Mutations in a minibinder against a LysM domain-containing protein

The target was a LysM domain-containing protein from Planctomycetota, possibly a single domain of it.

Target sequence: MNLLNLICSLSVLLAPASAPAPAAHEAIAHVAPVSVQDAAVPGRDWILKSGDNICGLKEASQISSPAVVDWQALLDATPEMKKLRDQKIDANSPEGIQLTNDATNRVTQACETIRAQQGHCSIWKTIRHKDGRAVSDVTDLVKAQL

Starting binder sequence: QSEEEVFKSVVEYLRRKYKSYEFLNEDFNFKEDSKKWAETLLKLLEQRAKKDPDPEIRKYIRKLKKILKQ

This is the structural model for those sequences.
Amino acid sequence: MNLLNLICSLSVLLAPASAPAPAAHEAIAHVAPVSVQDAAVPGRDWILKSGDNICGLKEASQISSPAVVDWQALLDATPEMKKLRDQKIDANSPEGIQLTNDATNRVTQACETIRAQQGHCSIWKTIRHKDGRAVSDVTDLVKAQL
Amino acid sequence: QSEEEVFKSVVEYLRRKYKSYEFLNEDFNFKEDSKKWAETLLKLLEQRAKKDPDPEIRKYIRKLKKILKQ
Repeated sequence: MNLLNLICSLSVLLAPASAPAPAAHEAIAHVAPVSVQDAAVPGRDWILKSGDNICGLKEASQISSPAVVDWQALLDATPEMKKLRDQKIDANSPEGIQLTNDATNRVTQACETIRAQQGHCSIWKTIRHKDGRAVSDVTDLVKAQL
Repeated sequence: QSEEEVFKSVVEYLRRKYKSYEFLNEDFNFKEDSKKWAETLLKLLEQRAKKDPDPEIRKYIRKLKKILKQ
């Protein structure tokens, strides 16, 4: 259990109130560290296109904890797209279209599983915050689900 | 309306309505394997019909099912 860790954190933050507000601490700076504060603030300043949403919340005003994936890398990693390559199936044939559709569904479902598991509000092919903050990339986690 | 015209209309509809279908090509050779084309396009439309109430989807489903029964 993390009670001892909590106490230790408080000790660090409760030390000298006079002590510099370390980035620290008050730090929690302090106790609501920059990262915590960022996580609590709903993002309204996202650069996105609605067509890039793979799953989860789509509206920019609702985006708080988005993640991003490399869509093409995930698609290429599916057994359906591997079959297309290995068997040299014409991508423009009925079978090719069906395999591509099935691969798309597989990646989308894997994204939804990871989204829920990791607690993201949505997953995107492309999304950036206007202030340049990093967006969590879950490509490798999703790939493991394919 | 010919089978080929039905298939072209379905592909155009899907590409226009859904960005996930931008990979569909308008230059498919529908005359080769026309039954397979009808089956494949029907599968795509039935998947969409589960969540999209657009009556055009059901219209195309009926047309494709008619082609498959001939």

All structures and effects on binding described here were computed, and none was measured.

In round 1, T40V and Q47E, introduced together into the binder's second helix, improved the predicted affinity. T40 had rested against target P94 and I97, and valine, similar in shape but nonpolar, also reached Q98. E47 kept the glutamine's hydrogen bonds to target N101 and N105, although it brought a negative charge near D102, and binder Y21 lost its hydrogen bond to N101. Valine plausibly suited the nonpolar patch better, but neither mutation was tested alone. Both were carried forward.

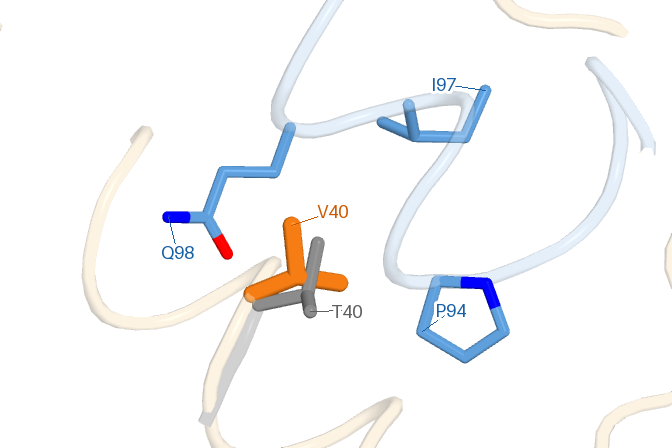
T40V beside target P94, I97 and Q98, with the old side chain in gray, the new one in orange and the target's residues in blue. Only one of the repeated predictions is pictured each time, with dashes for its possible hydrogen bonds; the description keeps to bonds found in a majority of the models.

In round 2, scoring K43H suggested essentially unchanged binding to the target. In the best design so far, K43 of the second helix formed a salt bridge with target D102, whereas histidine hydrogen-bonded to Q98. In the binder's loop, E26 gained contact with target N92 as N25 lost a hydrogen bond to it. The salt bridge thus appeared replaceable, but K43 was retained.

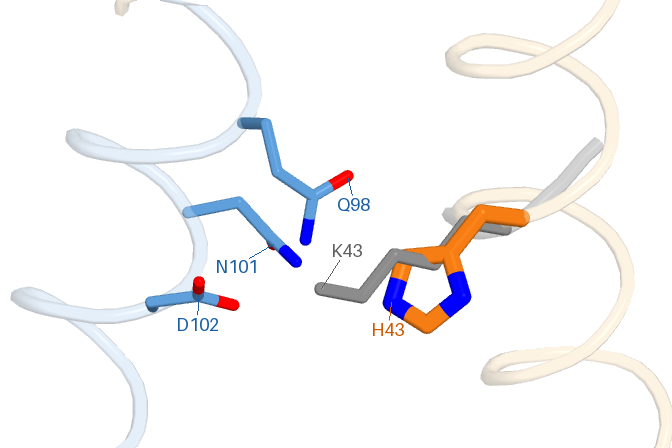
K43H with target Q98, N101 and D102.

Upon F23V and K43Y in round 3, the complex was predicted to form far less readily. The loop residue F23 had lain across target I97, T100 and N101, and the smaller valine made no lasting contact. Y43 replaced the salt bridge with a hydrogen bond to target D102 and leaned on Q98, while binder Y21 regained its bond to N101. Since position 43 had tolerated histidine, loss of the phenyl ring was the likelier cause. Both mutations were discarded.

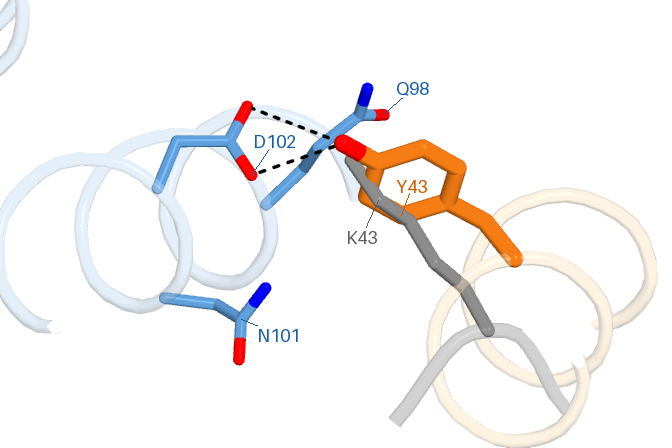
K43Y with target Q98, N101 and D102.

In round 4, benchmarked against the best design so far, the F28L variant ranked higher for predicted binding. Leucine at this loop position touched target N92 and I97, as phenylalanine had, and binder W37 lost its contact with N92. These contacts did not explain the gain, although a smaller, more flexible side chain may have fitted more easily. F28L was kept.

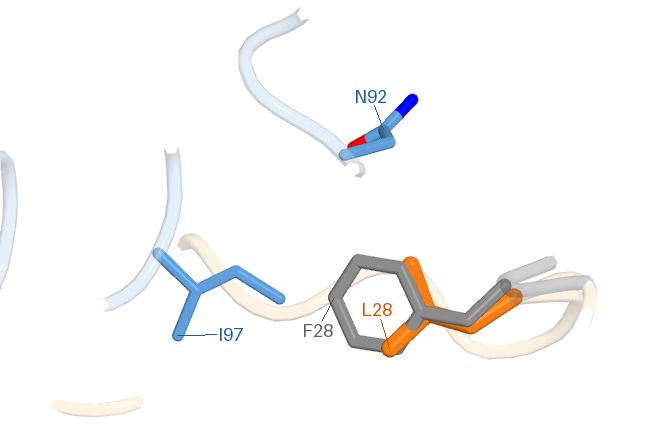
F28L with target N92 and I97.

Round 5 placed K19P and Y21S in the binder's loop, giving what was likely a better binder than the best design so far. Proline stayed against target G51, and serine gave up the tyrosine's marginal contact with N101. Elsewhere, binder R48 gained a hydrogen bond to target N101 and W37 recovered N92, while L28 moved off I97. Proline may have stiffened the loop, or removing the tyrosine may have made room near N101. The two effects were not separated, and both mutations were adopted.

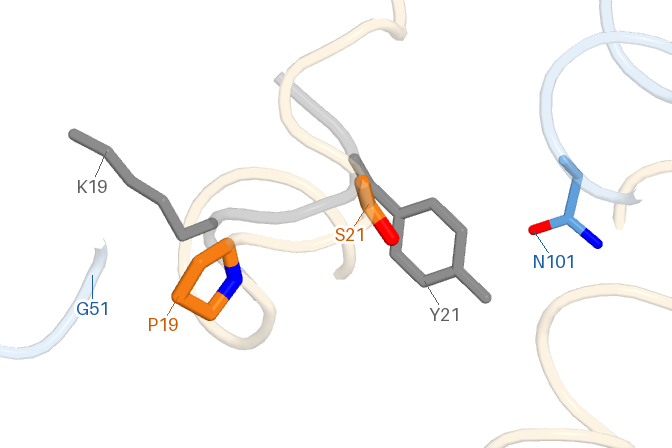
K19P and Y21S with target G51 and N101.

In round 6, the predicted consequence of K36L and E47I was greatly weakened binding. In the second helix, K36 had lain against target P94, and E47 had hydrogen-bonded to N101 and N105. The variant could not be placed reliably on the target, so its contacts were unknown. Isoleucine removed the charge near target D102 but could form no side-chain hydrogen bonds, a possible cost that could not be distinguished from that of K36L. Neither was kept.

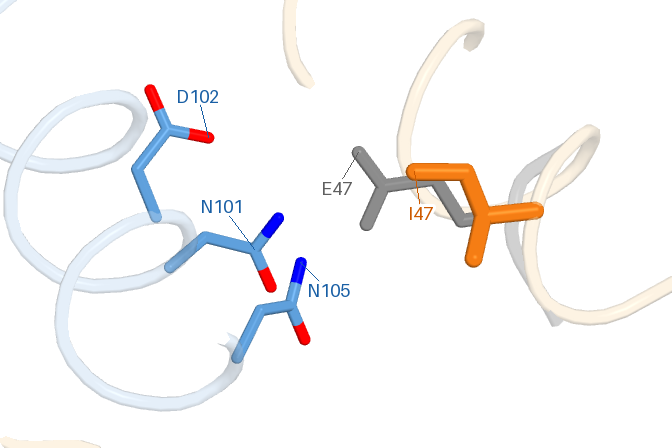
E47I with target N101, D102 and N105, the variant being superimposed on the earlier design's pose.

Introduced into the loop in round 7, F23V and L28H severely compromised the predicted affinity. This time valine still touched target I97, T100 and N101, while H28 contacted N92 and I97 and hydrogen-bonded to the N92 backbone. Binder S20 took over from P19 at target G51, adding a backbone hydrogen bond, and R48 lost its bond to N101. Reaching the same residues was apparently not enough, perhaps because valine covered them less fully, though H28 may have shared the blame. The pair was rejected.

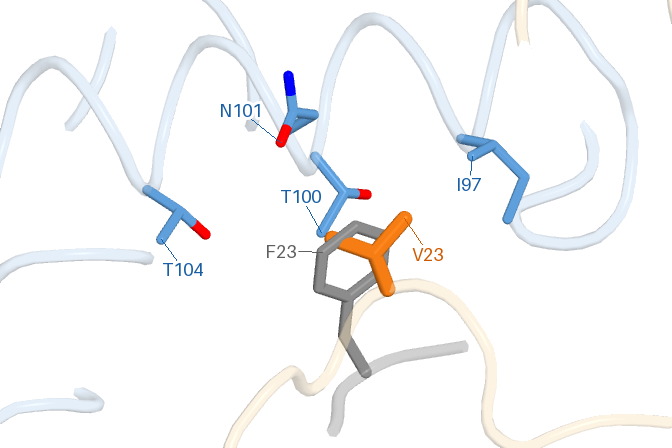
F23V with target I97, T100, N101 and T104.

In round 8, scoring F23L suggested much poorer binding to the target. Leucine held on to target T100 and N101 but not I97, and binder P19 came away from G51. This single mutation indicated that hydrophobicity alone did not suffice at position 23, where the broad, flat ring probably mattered. F23 was retained.

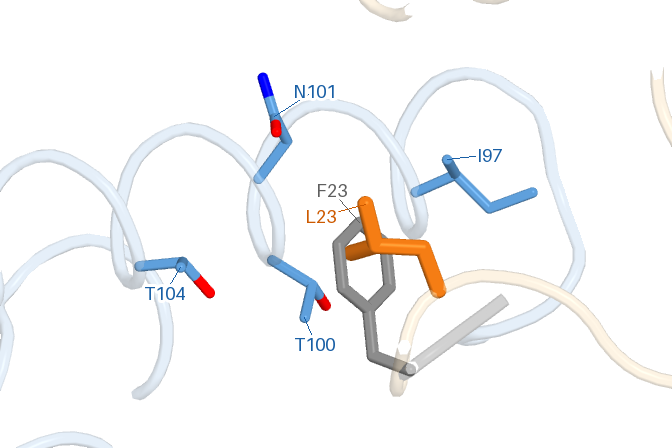
F23L with target I97, T100, N101 and T104.

Upon F23N and L28M in round 9, the modelled complex formed much less readily. The small, polar asparagine kept only target T100 of the ring's partners. Methionine reached target I97 as well as N92, but binder P19 again lost G51. Any benefit from the longer side chain at position 28 did not make up for the other changes, and neither mutation was taken forward.

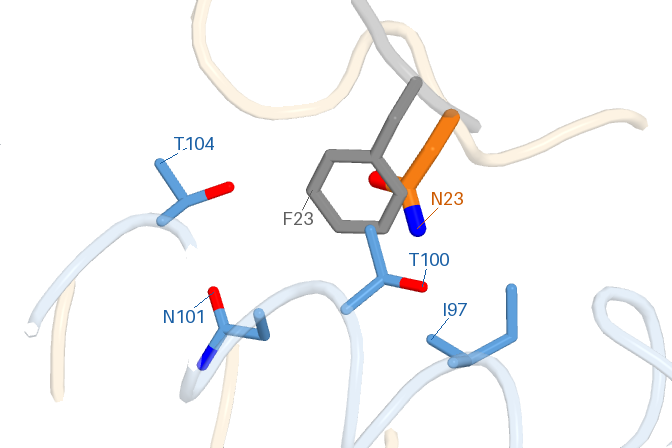
F23N with target I97, T100, N101 and T104.

In round 10, the variant carrying W37Y and L44F ranked far below the best design so far for predicted binding. From the second helix, W37 had spanned target N92, S93, P94 and I97, and L44 had rested on N101. No reliable arrangement of the new complex emerged. Tyrosine may have been too small to replace the indole, or phenylalanine too bulky beside target N101. Both were dropped.

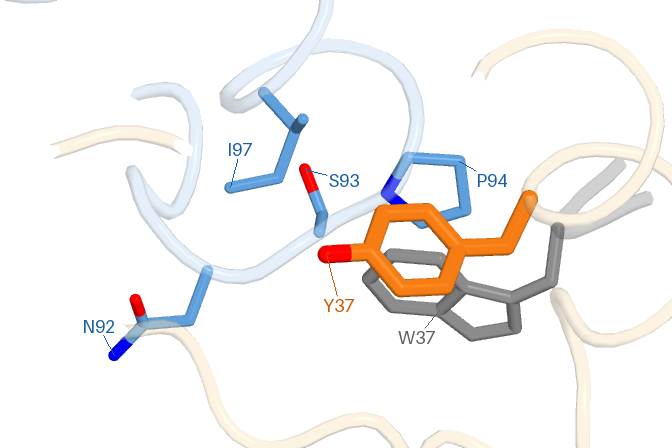
W37Y with target N92, S93, P94 and I97, the variant being superimposed on the earlier design's pose.

Round 11 placed F23R and L28I in the loop, giving what was likely a much poorer binder than the best design so far. Arginine only grazed target T100, and isoleucine made only faint contact with N92 and I97, although binder N25 now lay against N92. A flexible, charged side chain was presumably a poor substitute for the ring, and branching near the backbone may also have hindered position 28. The variant was set aside.

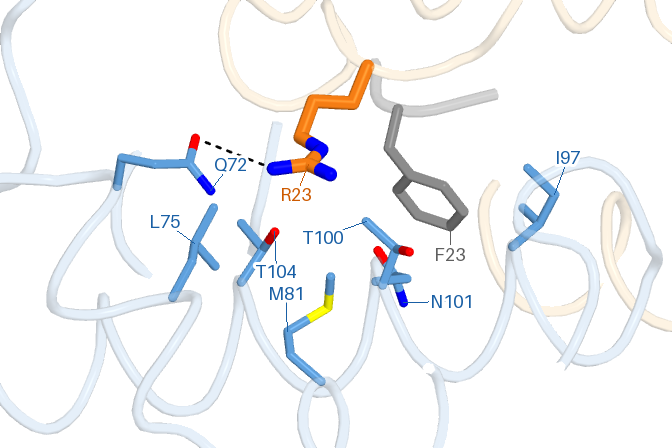
F23R with target I97, T100, N101 and T104, along with Q72, L75 and M81.

In round 12, the predicted consequence of F23N alone was weakened binding. Asparagine lost target I97 and N101 and scarcely reached T100, while binder L28 regained I97. The loss was smaller than in round 9, suggesting that L28M had added to the damage there. It was also smaller than with F23L, so polarity alone could not account for the results at this position. F23 stayed in place.

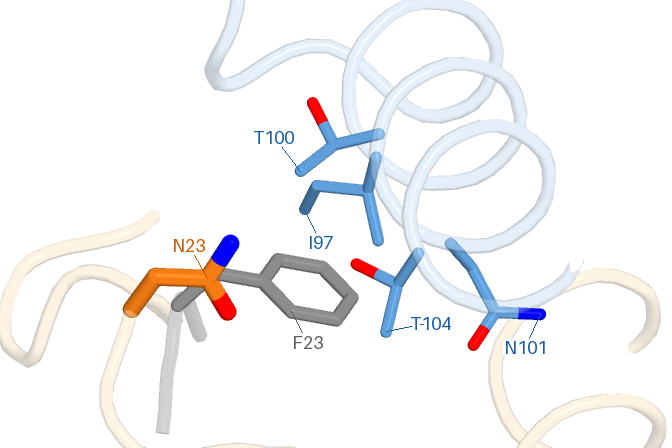
F23N with target I97, T100, N101 and T104.

Introduced into the loop in round 13, E22D left the predicted affinity roughly conserved. E22 had formed a salt bridge with target K125, which the shorter aspartate hardly reached. The ion pair therefore seemed to contribute little, as is common for those exposed to water. E22 was retained.

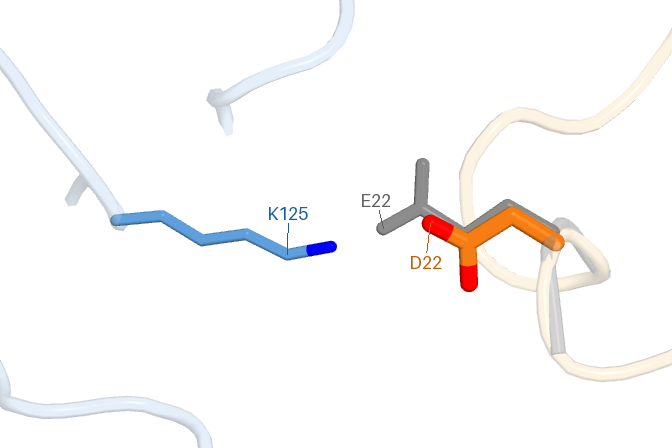
E22D with target K125.

In round 14, scoring E22D together with K36F suggested far poorer binding to the target. The variant found no dependable position, leaving the fate of the contacts with target K125 and P94 unknown. Because E22D alone had been neutral, K36F was the probable cause. As in round 6, a hydrophobic residue had replaced K36, so this site beside target P94 may have needed a flexible side chain with a charged tip. Neither mutation was kept.

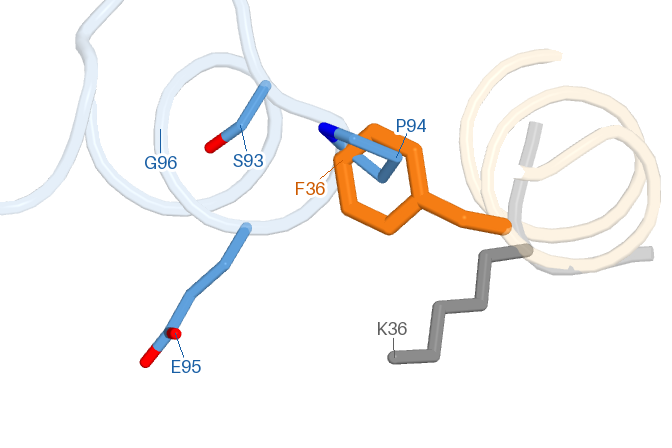
K36F with target S93, P94, E95 and G96, the variant being superimposed on the earlier design's pose.

Upon V40I and E47Q in round 15, the complex was predicted to form less readily. Isoleucine kept target P94 and Q98 but lost I97, perhaps because its extra carbon did not fit. The restored glutamine still hydrogen-bonded to target N101 and N105, while binder R48 lost its bond to N101. Removing the like charge near target D102 thus brought no net gain in this pairing, and V40 and E47 were retained.

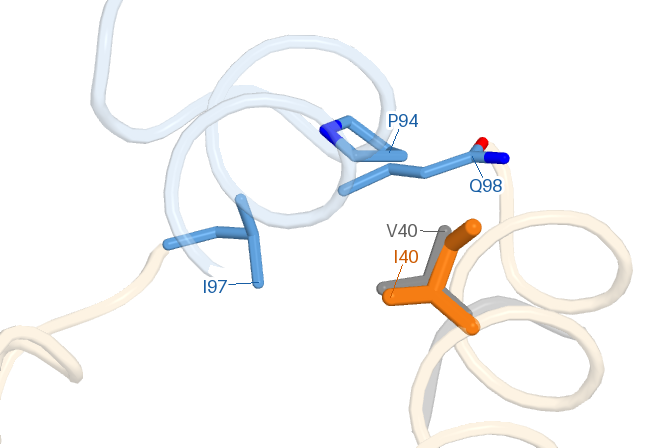
V40I with target P94, I97 and Q98.

In round 16, benchmarked against the best design so far, the N25S variant ranked about equally for predicted binding. Both small polar side chains only brushed target N92, consistent with a peripheral role for this loop position. The mutation was not adopted.

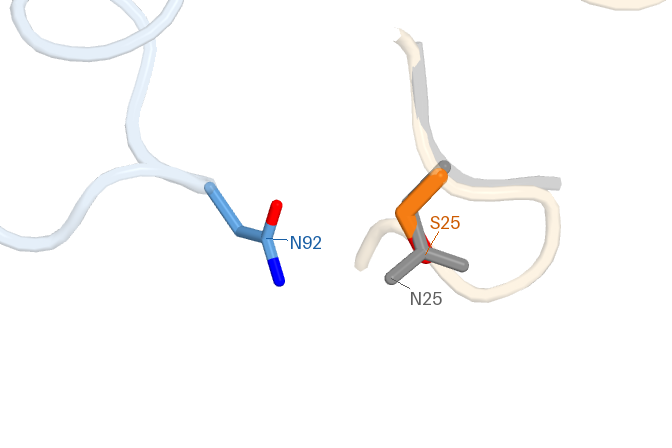
N25S with target N92.

Round 17 placed S20D and L28F in the loop, giving what was likely a much poorer binder than the best design so far. S20 had just touched target T104 and L28 had rested on N92, but neither replacement made a persistent contact, and binder R48 lost its bond to N101. The result agreed with the preference for leucine in round 4, although the added negative charge may also have contributed. Both were discarded.

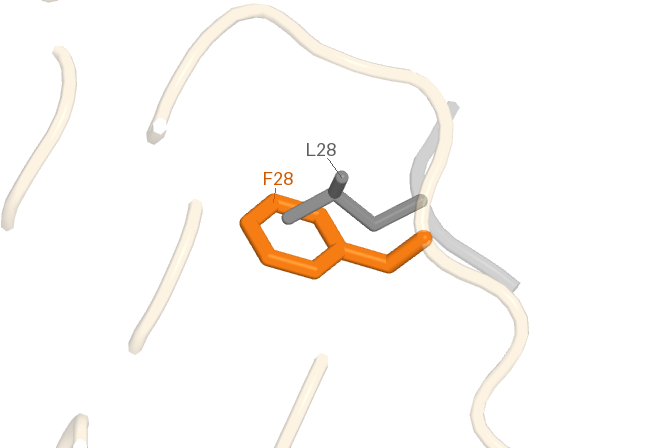
L28F with the old binder superimposed on the new pose, with no target residue near enough to be drawn.

The best design overall was that of round 5, carrying K19P, Y21S, F28L, T40V and Q47E. It was predicted to bind far better than the starting design, and its interface was modelled with confidence.

Final binder sequence: QSEEEVFKSVVEYLRRKYPSSEFLNEDLNFKEDSKKWAEVLLKLLEERAKKDPDPEIRKYIRKLKKILKQ

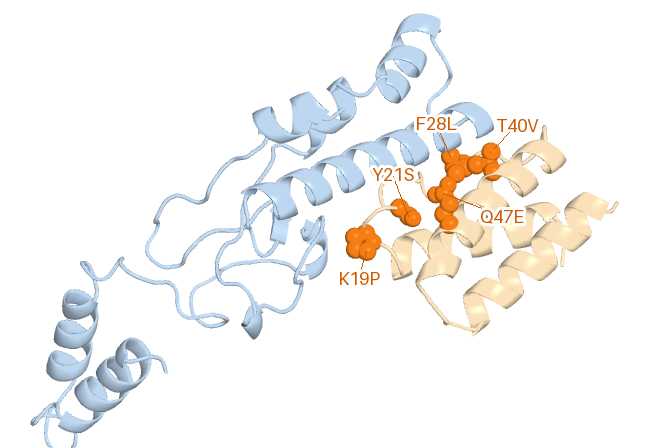
The whole final complex, with the target in pale blue, the binder in pale orange and side chains that differ from the start as orange spheres.

Taken together, the predictions favored close nonpolar packing on the target surface from N92 to N101. The clearest requirement was phenylalanine at binder position 23, over target I97, T100 and N101, since every variant lacking it fared worse. Leucine was preferred at 28, beside target N92, and binder L24 added cover on I97. In the second helix, the favored set was tryptophan at 37 across target N92 to I97, a compact valine at 40 and leucine at 44, with lysine at 36 beside target P94. Hydrogen-bonding side chains, binder E47 and R48, served target N101, with E47 also reaching N105, and the loop did well with P19 against target G51 and a small residue at 21. Apart from positions 23 and 28, these preferences rested on paired mutations or modelled contacts alone.

Binder positions 22, 25 and 43 each tolerated a substitution, and the salt bridges appeared dispensable. The predictions argued against replacing F23 or returning to phenylalanine at 28 and, less directly, against hydrophobic residues at 36 or 47, a smaller ring at 37 and added bulk at 40 or 44.